# Fitting a helical minibinder to YgiN

How should a binder cover a surface where charged and greasy groups lie side by side? This site on the quinol monooxygenase YgiN from Microbulbifer posed that problem, mixing glutamates and glutamines with valines, prolines and aromatic rings. Burying hydrocarbon usually pays, while stripping water from polar groups has a cost.

Target sequence: MDGYTVSVVFEANNDQVEEMEEVVKDVYLPSIRESGMREYRWYRSRQNPNTFLLFMTWDSQAAFQAHVNTPHIQKAEADFVSKGILVKPAPESYWQYIKP

Starting binder, 79 residues: MSLEELSEETREELERFAEEFFEEFREPFREAKRRGDHEEIERLWREILREANELGLSPEAMQYLRYLLREALWEILKQ

In silico complex, binder last:
């Protein structure tokens, strides 16, 4: 089964990189323990130190929606707004596997 | 962006719903933001999401509604 793959690019404000790192730490373990999780990896941009990539794959779109509905993700979303962590809303992209 | 499609009619219904739904939360969010009350912002966001989940929408519709609600939340940060 191909699963449901999502990428999200987070651009942290210059003075908020440490706060962004704390969000990553707070969501990582709870997220990889969720039902329907296939892949959940965070990356730092090699070109822009303030930019983070989240690349994840879930069993289905419904499993992805269950993930975004967890307390740990809801808290992270609130923190982005209340603490001014991001430069702009983090764009989400949705991907379908291509098997050559 | 999903190739799973909501009809234009369904998207418009969700847009109208999101505007009306978020309106009652707008001032409470603004006040919490002005106070720096991070816990209240989290509480309000969870409440909005709880109520949205009670609608029983399809995953596709809920994904779009959630996008609309996140955009509305971001607008408060600008004000």
């Amino acid at each position: 089964m191909d699963g449901y793959t999502v990428s999200v690019v987070f651009e942290a404000n210059n003075d908020q990189v440490e706060e962004m790192e704390e969000v990553v730490k707070d969501v990582y373990l709870p997220s990889i323990r969720e039902s329907g999780m296939r892949e959940y990896r965070w990356y730092r941009s090699r070109q822009n130190p303030n930019t983070f990539l989240l690349f994840m794959t879930w069993d289905s779109q419904a499993a992805f929606q269950a993930h975004v509905n967890t307390p740990h993700i809801q808290k992270a979303e609130a923190d982005f707004v209340s603490k001014g962590i991001l430069v702009k809303p983090a764009p989400e992209s949705y991907w379908q596997y291509i098997k050559p | 962006m999903s190739l799973e499609e909501l009809s234009e009619e369904t998207r418009e219904e969700l847009e109208r719903f999101a505007e009306e739904f978020f309106e009652e939360f707008r001032e409470p969010f603004r006040e919490a933001k002005r106070r720096g009350d991070h816990e209240e912002i989290e509480r309000l966001w969870r409440e909005i999401l709880r109520e949205a989940n009670e609608l029983g929408l399809s995953p596709e519709a809920m994904q779009y509604l959630r996008y609309l609600l996140r955009e509305a939340l971001w607008e408060i940060l600008k004000q």

All structures and binding changes here were predicted, not measured. A script chose the substitutions, and each variant was built on and compared with the baseline, the best design so far.

1. E4->S + R66->W changed a binder loop residue with no steady contact and an arginine that touched target V68 and paired with target E77. The binder's predicted hold was weaker. W66 lay against both residues but lost the salt bridge and a backbone hydrogen bond, a plausible cause, though not an isolated one.

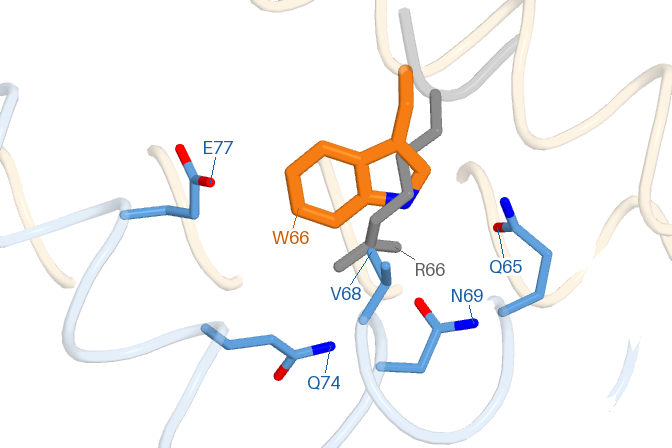
R66->W near target V68 and E77, with the old side chain gray, the new one orange and target residues blue. Throughout, dashed lines are the polar contacts of just the one model drawn; the discussion ignores those that don't recur across predictions.

2. L49->M replaced a leucine in the binder's second helix that rested on target Q74. This variant was predicted to bind more tightly and became the baseline. Methionine touched the same glutamine; its flexible chain may have fitted better, but the contacts offered no clear explanation.

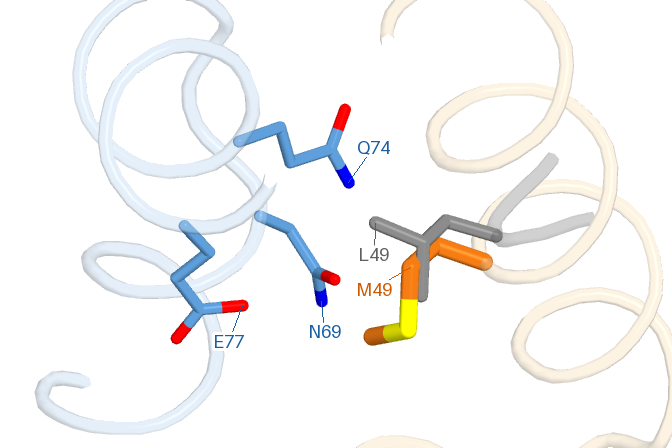
L49->M near target N69, Q74 and E77.

3. N53->G removed a second-helix side chain that hydrogen-bonded to target N69. Modelled binding was about unchanged, and the baseline stayed. Glycine made no lasting contact, suggesting that the bond was worth little, perhaps because water could replace it.

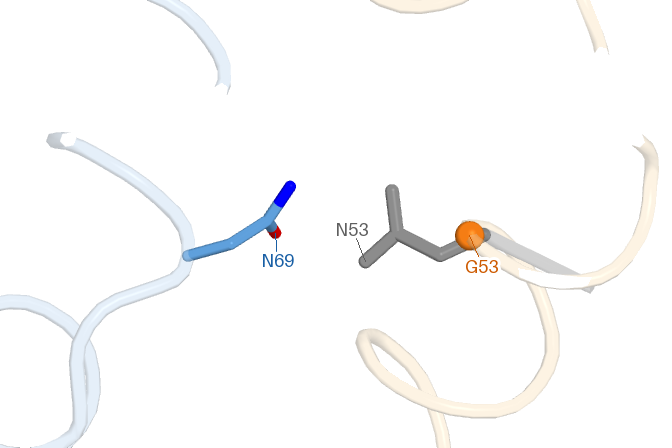
N53->G beside target N69.

4. S2->A altered the binder's N-terminal loop, where serine had no stable partner on the target. The substitution left predicted affinity about level and was not kept. Alanine only grazed target Q61 and Y94, probably too lightly to matter.

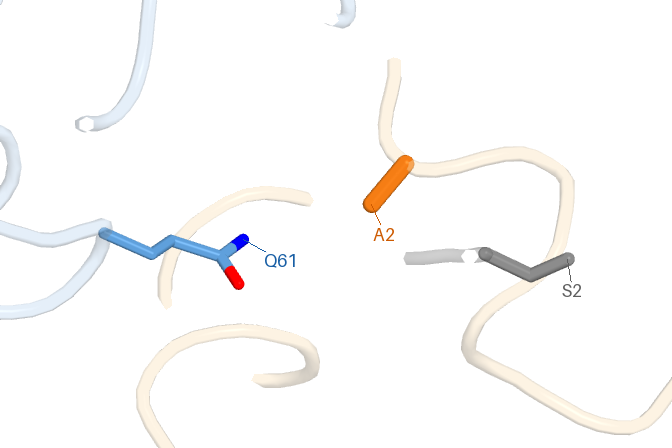
S2->A near target Q61, with the old binder laid onto the new pose.

5. R70->Y replaced a third-helix arginine that touched target E77, paired with target E92 and hydrogen-bonded to the backbone of target A90. Computationally, this binder bound far less well than the baseline. It could not be placed reliably, leaving the cause uncertain; tyrosine's rigid, hydroxyl-tipped ring may have fitted these surroundings poorly.

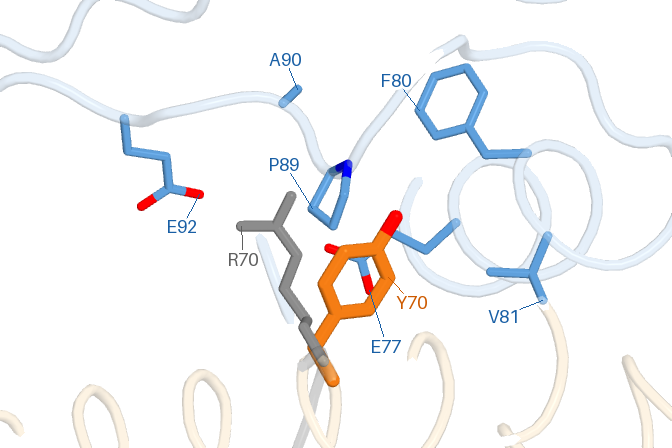
R70->Y among target E77, F80, P89 and E92.

6. E60->M + R70->S + L77->H changed that arginine and two third-helix residues resting on target Q61 and V81, respectively. The predicted hold was much weaker. M60 reached target Y94 and H77 bonded to the backbone of target V81, but S70 made no steady contact. Vacating that spot may have contributed.

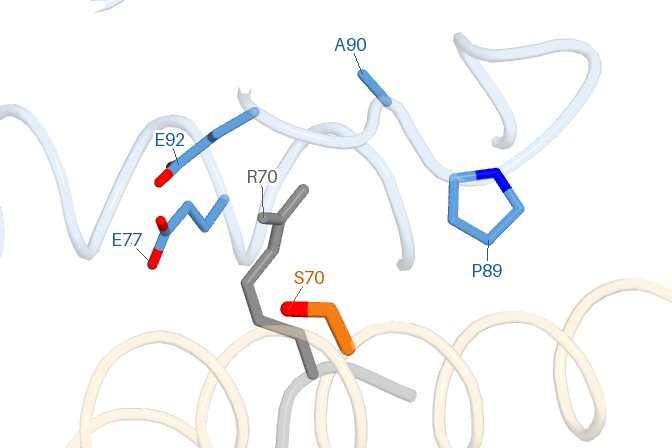
R70->S near target E77, P89, A90 and E92.

7. W45->I exchanged a second-helix tryptophan lying across target Q74, E77 and A78. This variant was expected to bind more loosely. Isoleucine reached only A78, suggesting that a compact, branched side chain could not cover the target helix as the broad ring had.

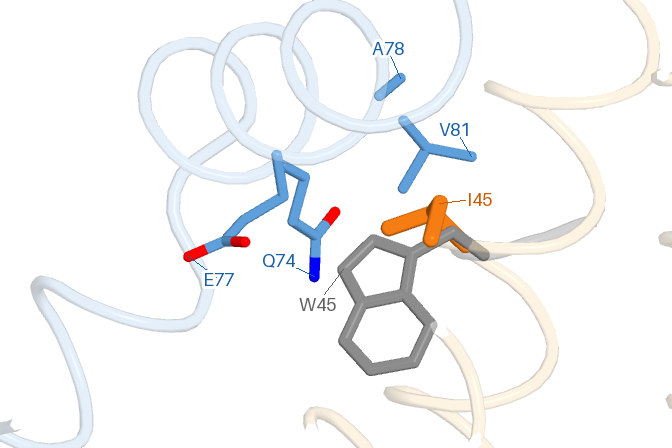
W45->I against target Q74, E77, A78 and V81.

8. H38->Y + E42->W + K78->F replaced three polar contacts: the histidine hydrogen-bonded to target S82, the glutamate paired with target K75, and the lysine bonded to the backbone of target V87. Predicted binding fell sharply, and no dependable arrangement emerged. Added bulk and lost polar pairings were both possible causes.

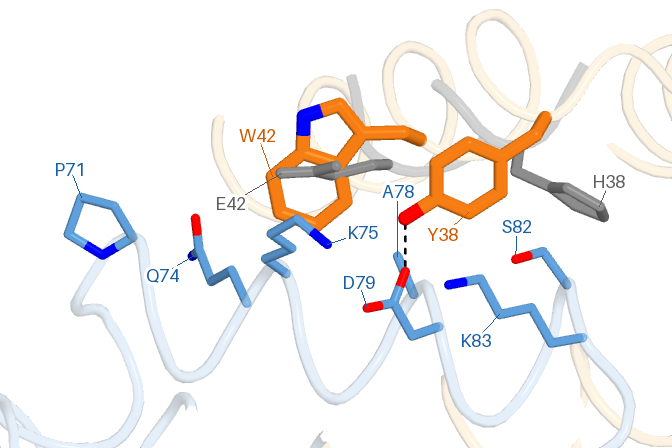
E42->W and H38->Y near target K75, A78, S82 and K83.

9. R66->N + L77->K changed the arginine bridging target E77 and E92 and the leucine against target V81. The pair severely compromised predicted affinity, and the binder's position was uncertain. Asparagine cannot form salt bridges and lysine's charge suits a valine poorly, so either might have hurt.

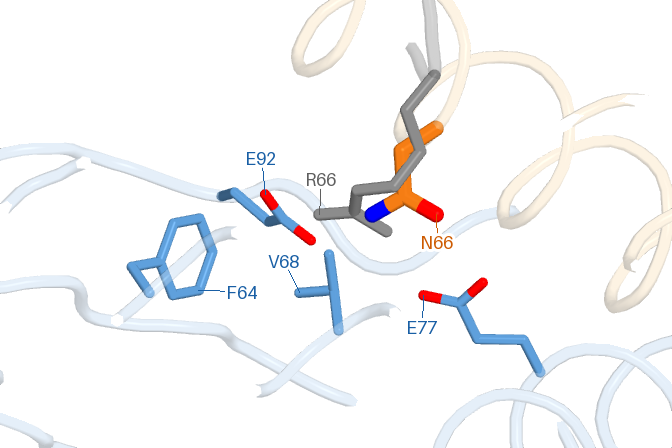
R66->N near target V68, E77 and E92, with the variant laid onto the earlier design's pose.

10. E42->A + N53->S + Q63->F altered the partners of target K75 and N69, plus a glutamine hydrogen-bonded to target Y4, Q61 and Q65. Computed binding was far poorer, with no trustworthy pose. Since binder position 53 had tolerated glycine, suspicion fell on the other two; phenylalanine cannot reproduce glutamine's hydrogen bonds.

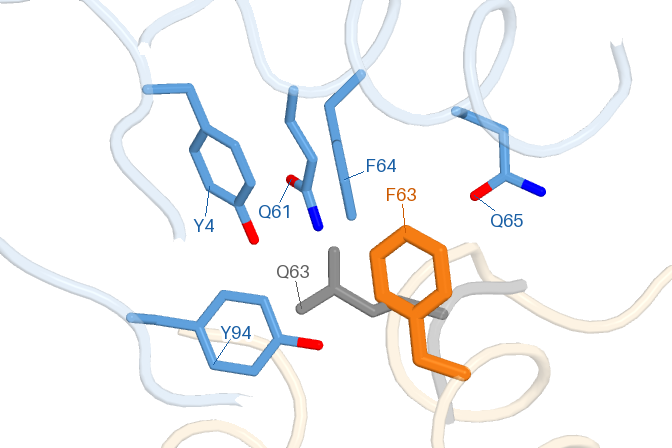
Q63->F among target Y4, Q61, Q65 and Y94.

11. H38->N + M62->R + L73->A replaced the histidine on target S82 and K83, a methionine skimming target Q65 and a leucine on target V81. The modelled hold was far weaker. N38 touched S82 without hydrogen bonds, R62 remained marginal and A73 fell short of V81. Either shortened side chain could have been responsible.

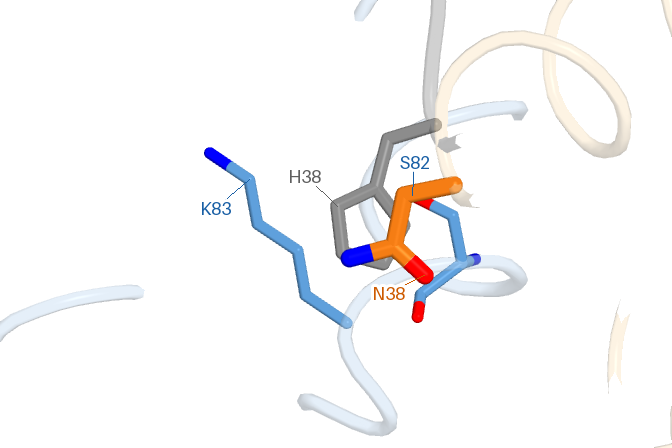
H38->N beside target S82 and K83.

12. R70->K swapped the arginine contacting target E77, A90 and E92 for another positive residue. The variant was predicted to bind much like the baseline and was not retained. Lysine lost the backbone hydrogen bond but paired with both glutamates, apparently an even trade.

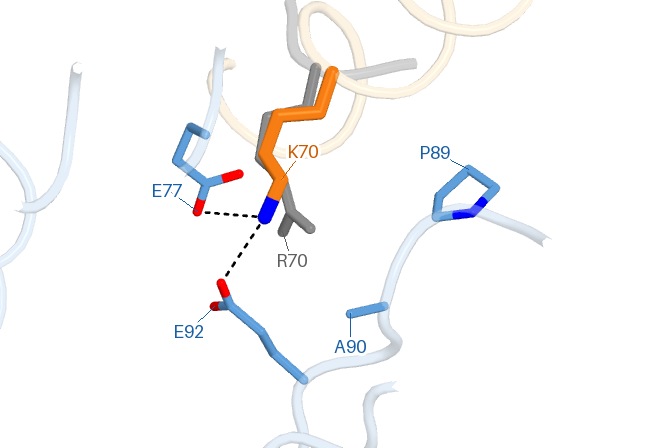
R70->K near target E77, A90 and E92.

13. K33->F + P59->L + W74->F changed a first-helix lysine without steady contacts, a proline on target Q61 and A62, and a tryptophan against target F80, V81 and the L86–P89 loop. Predicted binding improved, and all three entered the baseline. F33 reached target V81 and S82, L59 added target Q65, and F74 kept most of tryptophan's contacts. Wider nonpolar coverage probably helped, though no substitution could be credited alone.

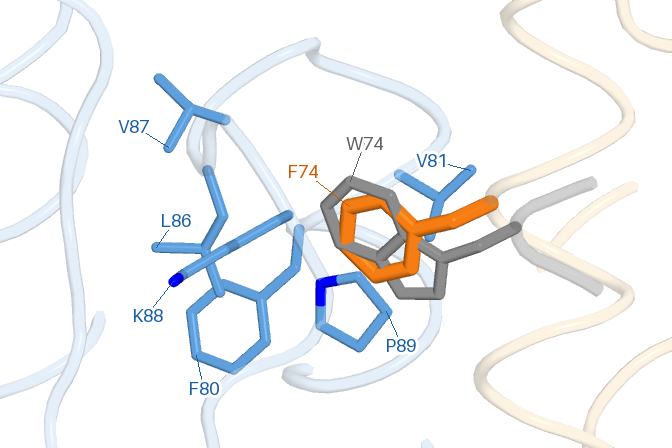
W74->F against target F80, V81 and the L86–P89 loop.

14. S2->N revisited the binder's N-terminal serine, which now brushed target Q96. The substitution had little effect on computed affinity and was dropped. Asparagine merely skimmed target Y94, consistent with a peripheral role for this loop.

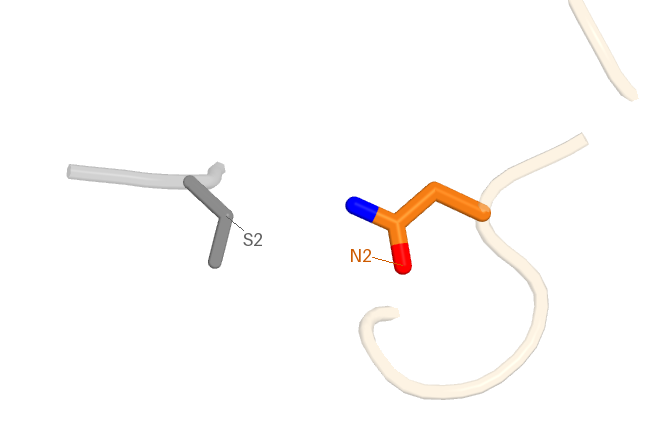
S2->N, with the old binder laid onto the new pose and no target residue close enough to draw.

15. M49->S + F74->Y changed a methionine now lightly touching target N69 and Q74, and the ring against target F80, V81 and the adjoining loop. Computationally, this binder bound far less favorably. S49 grazed Q74, while Y74 lost contact with target F80 and L86. A hydroxyl may have suited that greasy patch poorly, although losing methionine could also have mattered.

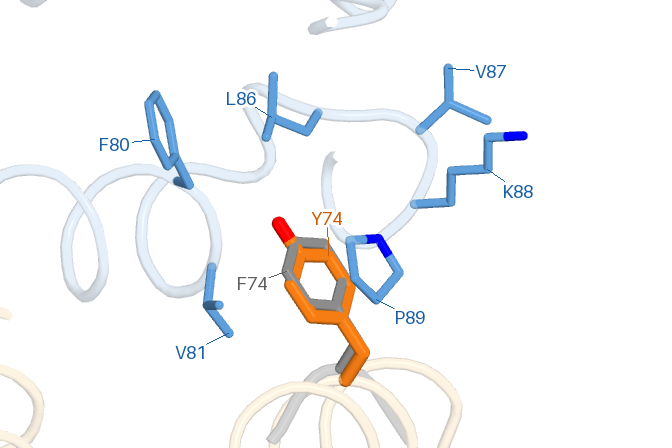
F74->Y near target F80, V81, L86 and P89.

16. M1->S + R70->I replaced a terminal methionine brushing target Q96 and the arginine paired with target E77 and E92. The predicted hold was about the same, so the baseline stood. S1 had no steady contact, and I70 rested on target P89. Nonpolar packing apparently could stand in for the salt bridges.

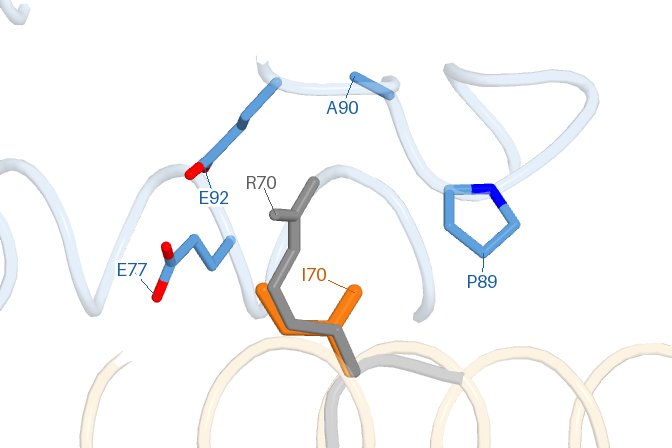
R70->I near target E77, P89 and E92.

17. R66->K + E71->K + F74->L altered the other arginine bridging those glutamates, a glutamate grazing target P89, and the ring on the target's L86–P89 loop. This variant was predicted to bind much more loosely and had no reliable placement. Altered salt-bridge geometry, charge reversal and loss of the ring were all candidate causes.

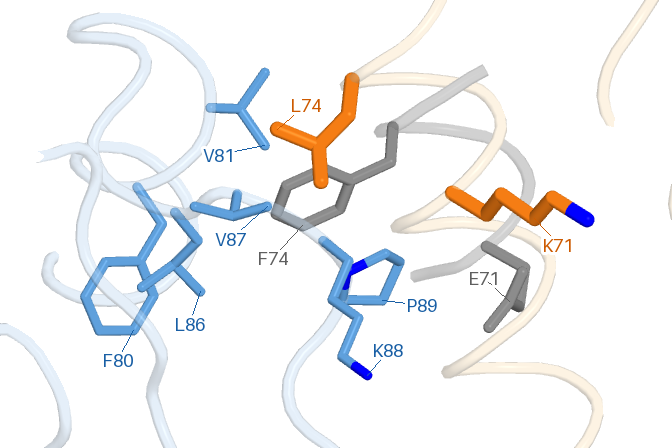
F74->L and E71->K near target F80, L86, K88 and P89.

18. M62->R, this time alone, replaced the methionine skimming target Q65. Modelled binding was essentially unchanged, and methionine stayed. Arginine made the same faint contact, suggesting that variant 11 had suffered from H38->N, L73->A or both, although its baseline differed.

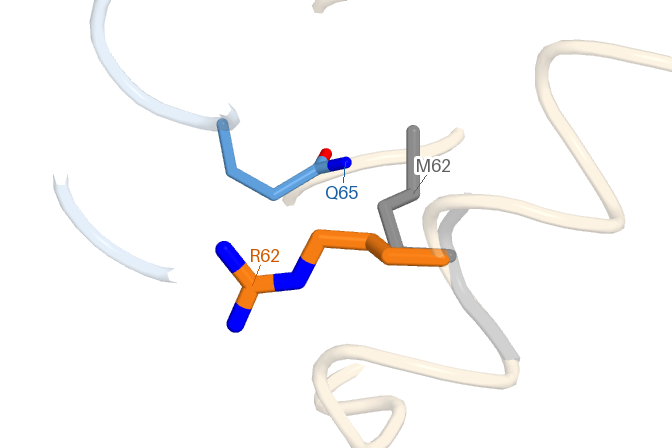
M62->R beside target Q65.

19. R70->F + L77->A changed the arginine bonded to target E77, E92 and A90, and the leucine on target V81. The pair raised predicted affinity and was kept. F70 settled against target E77, F80, V81 and P89, A77 only brushed V81, and binder Y67 gained target P89 and P91. Phenylalanine may have outdone tyrosine because it lacked the hydroxyl, or because the smaller binder residues at 74 and 77 left it room.

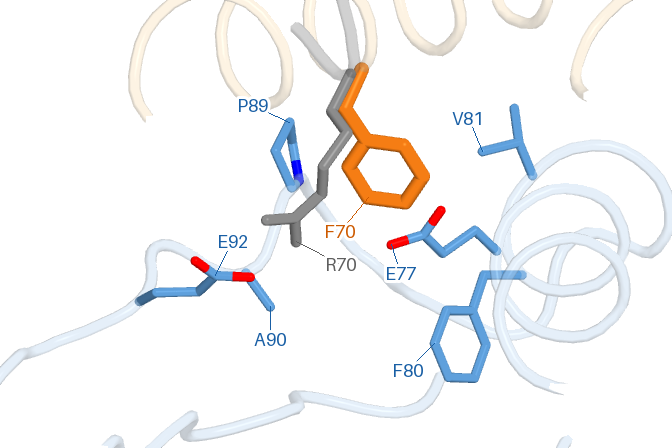
R70->F among target E77, F80, V81 and P89.

Variant 19 was the best overall, carrying K33->F + L49->M + P59->L + R70->F + W74->F + L77->A. It was predicted to bind far better than the starting design, with a confidently modelled interface.

Final sequence: MSLEELSEETREELERFAEEFFEEFREPFREAFRRGDHEEIERLWREIMREANELGLSLEAMQYLRYLLFEALFEIAKQ

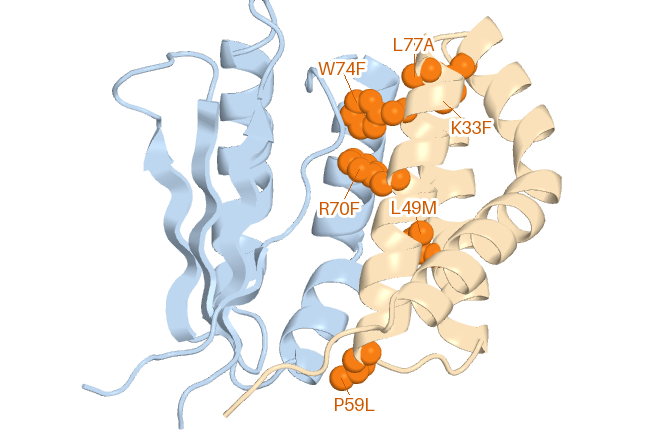
The final complex, with the target pale blue, the binder pale orange and side chains that differ from the start as orange spheres.

The predictions favored a nonpolar center surrounded by polar partners. Binder F33, F70, L73 and F74 gathered around target V81, with F70 and F74 also covering target P89. Position 45 preferred tryptophan to isoleucine, position 49 preferred methionine to leucine, and L59 extended the packing to target Q65. Among the polar contacts, binder R66 paired with target E77 and E92, H38 bonded to target S82, and Q63 bonded to target Y4, Q61 and Y94. These three looked worth keeping, though they were only changed in combinations.

The same predictions argued against shrinking binder position 45 and, less certainly, against shrinking 73 or placing hydroxyl-bearing side chains at 70 or 74. Position 70 needed no charge when it could pack instead, while the changes tried at the N-terminus and at 53 and 62 offered little.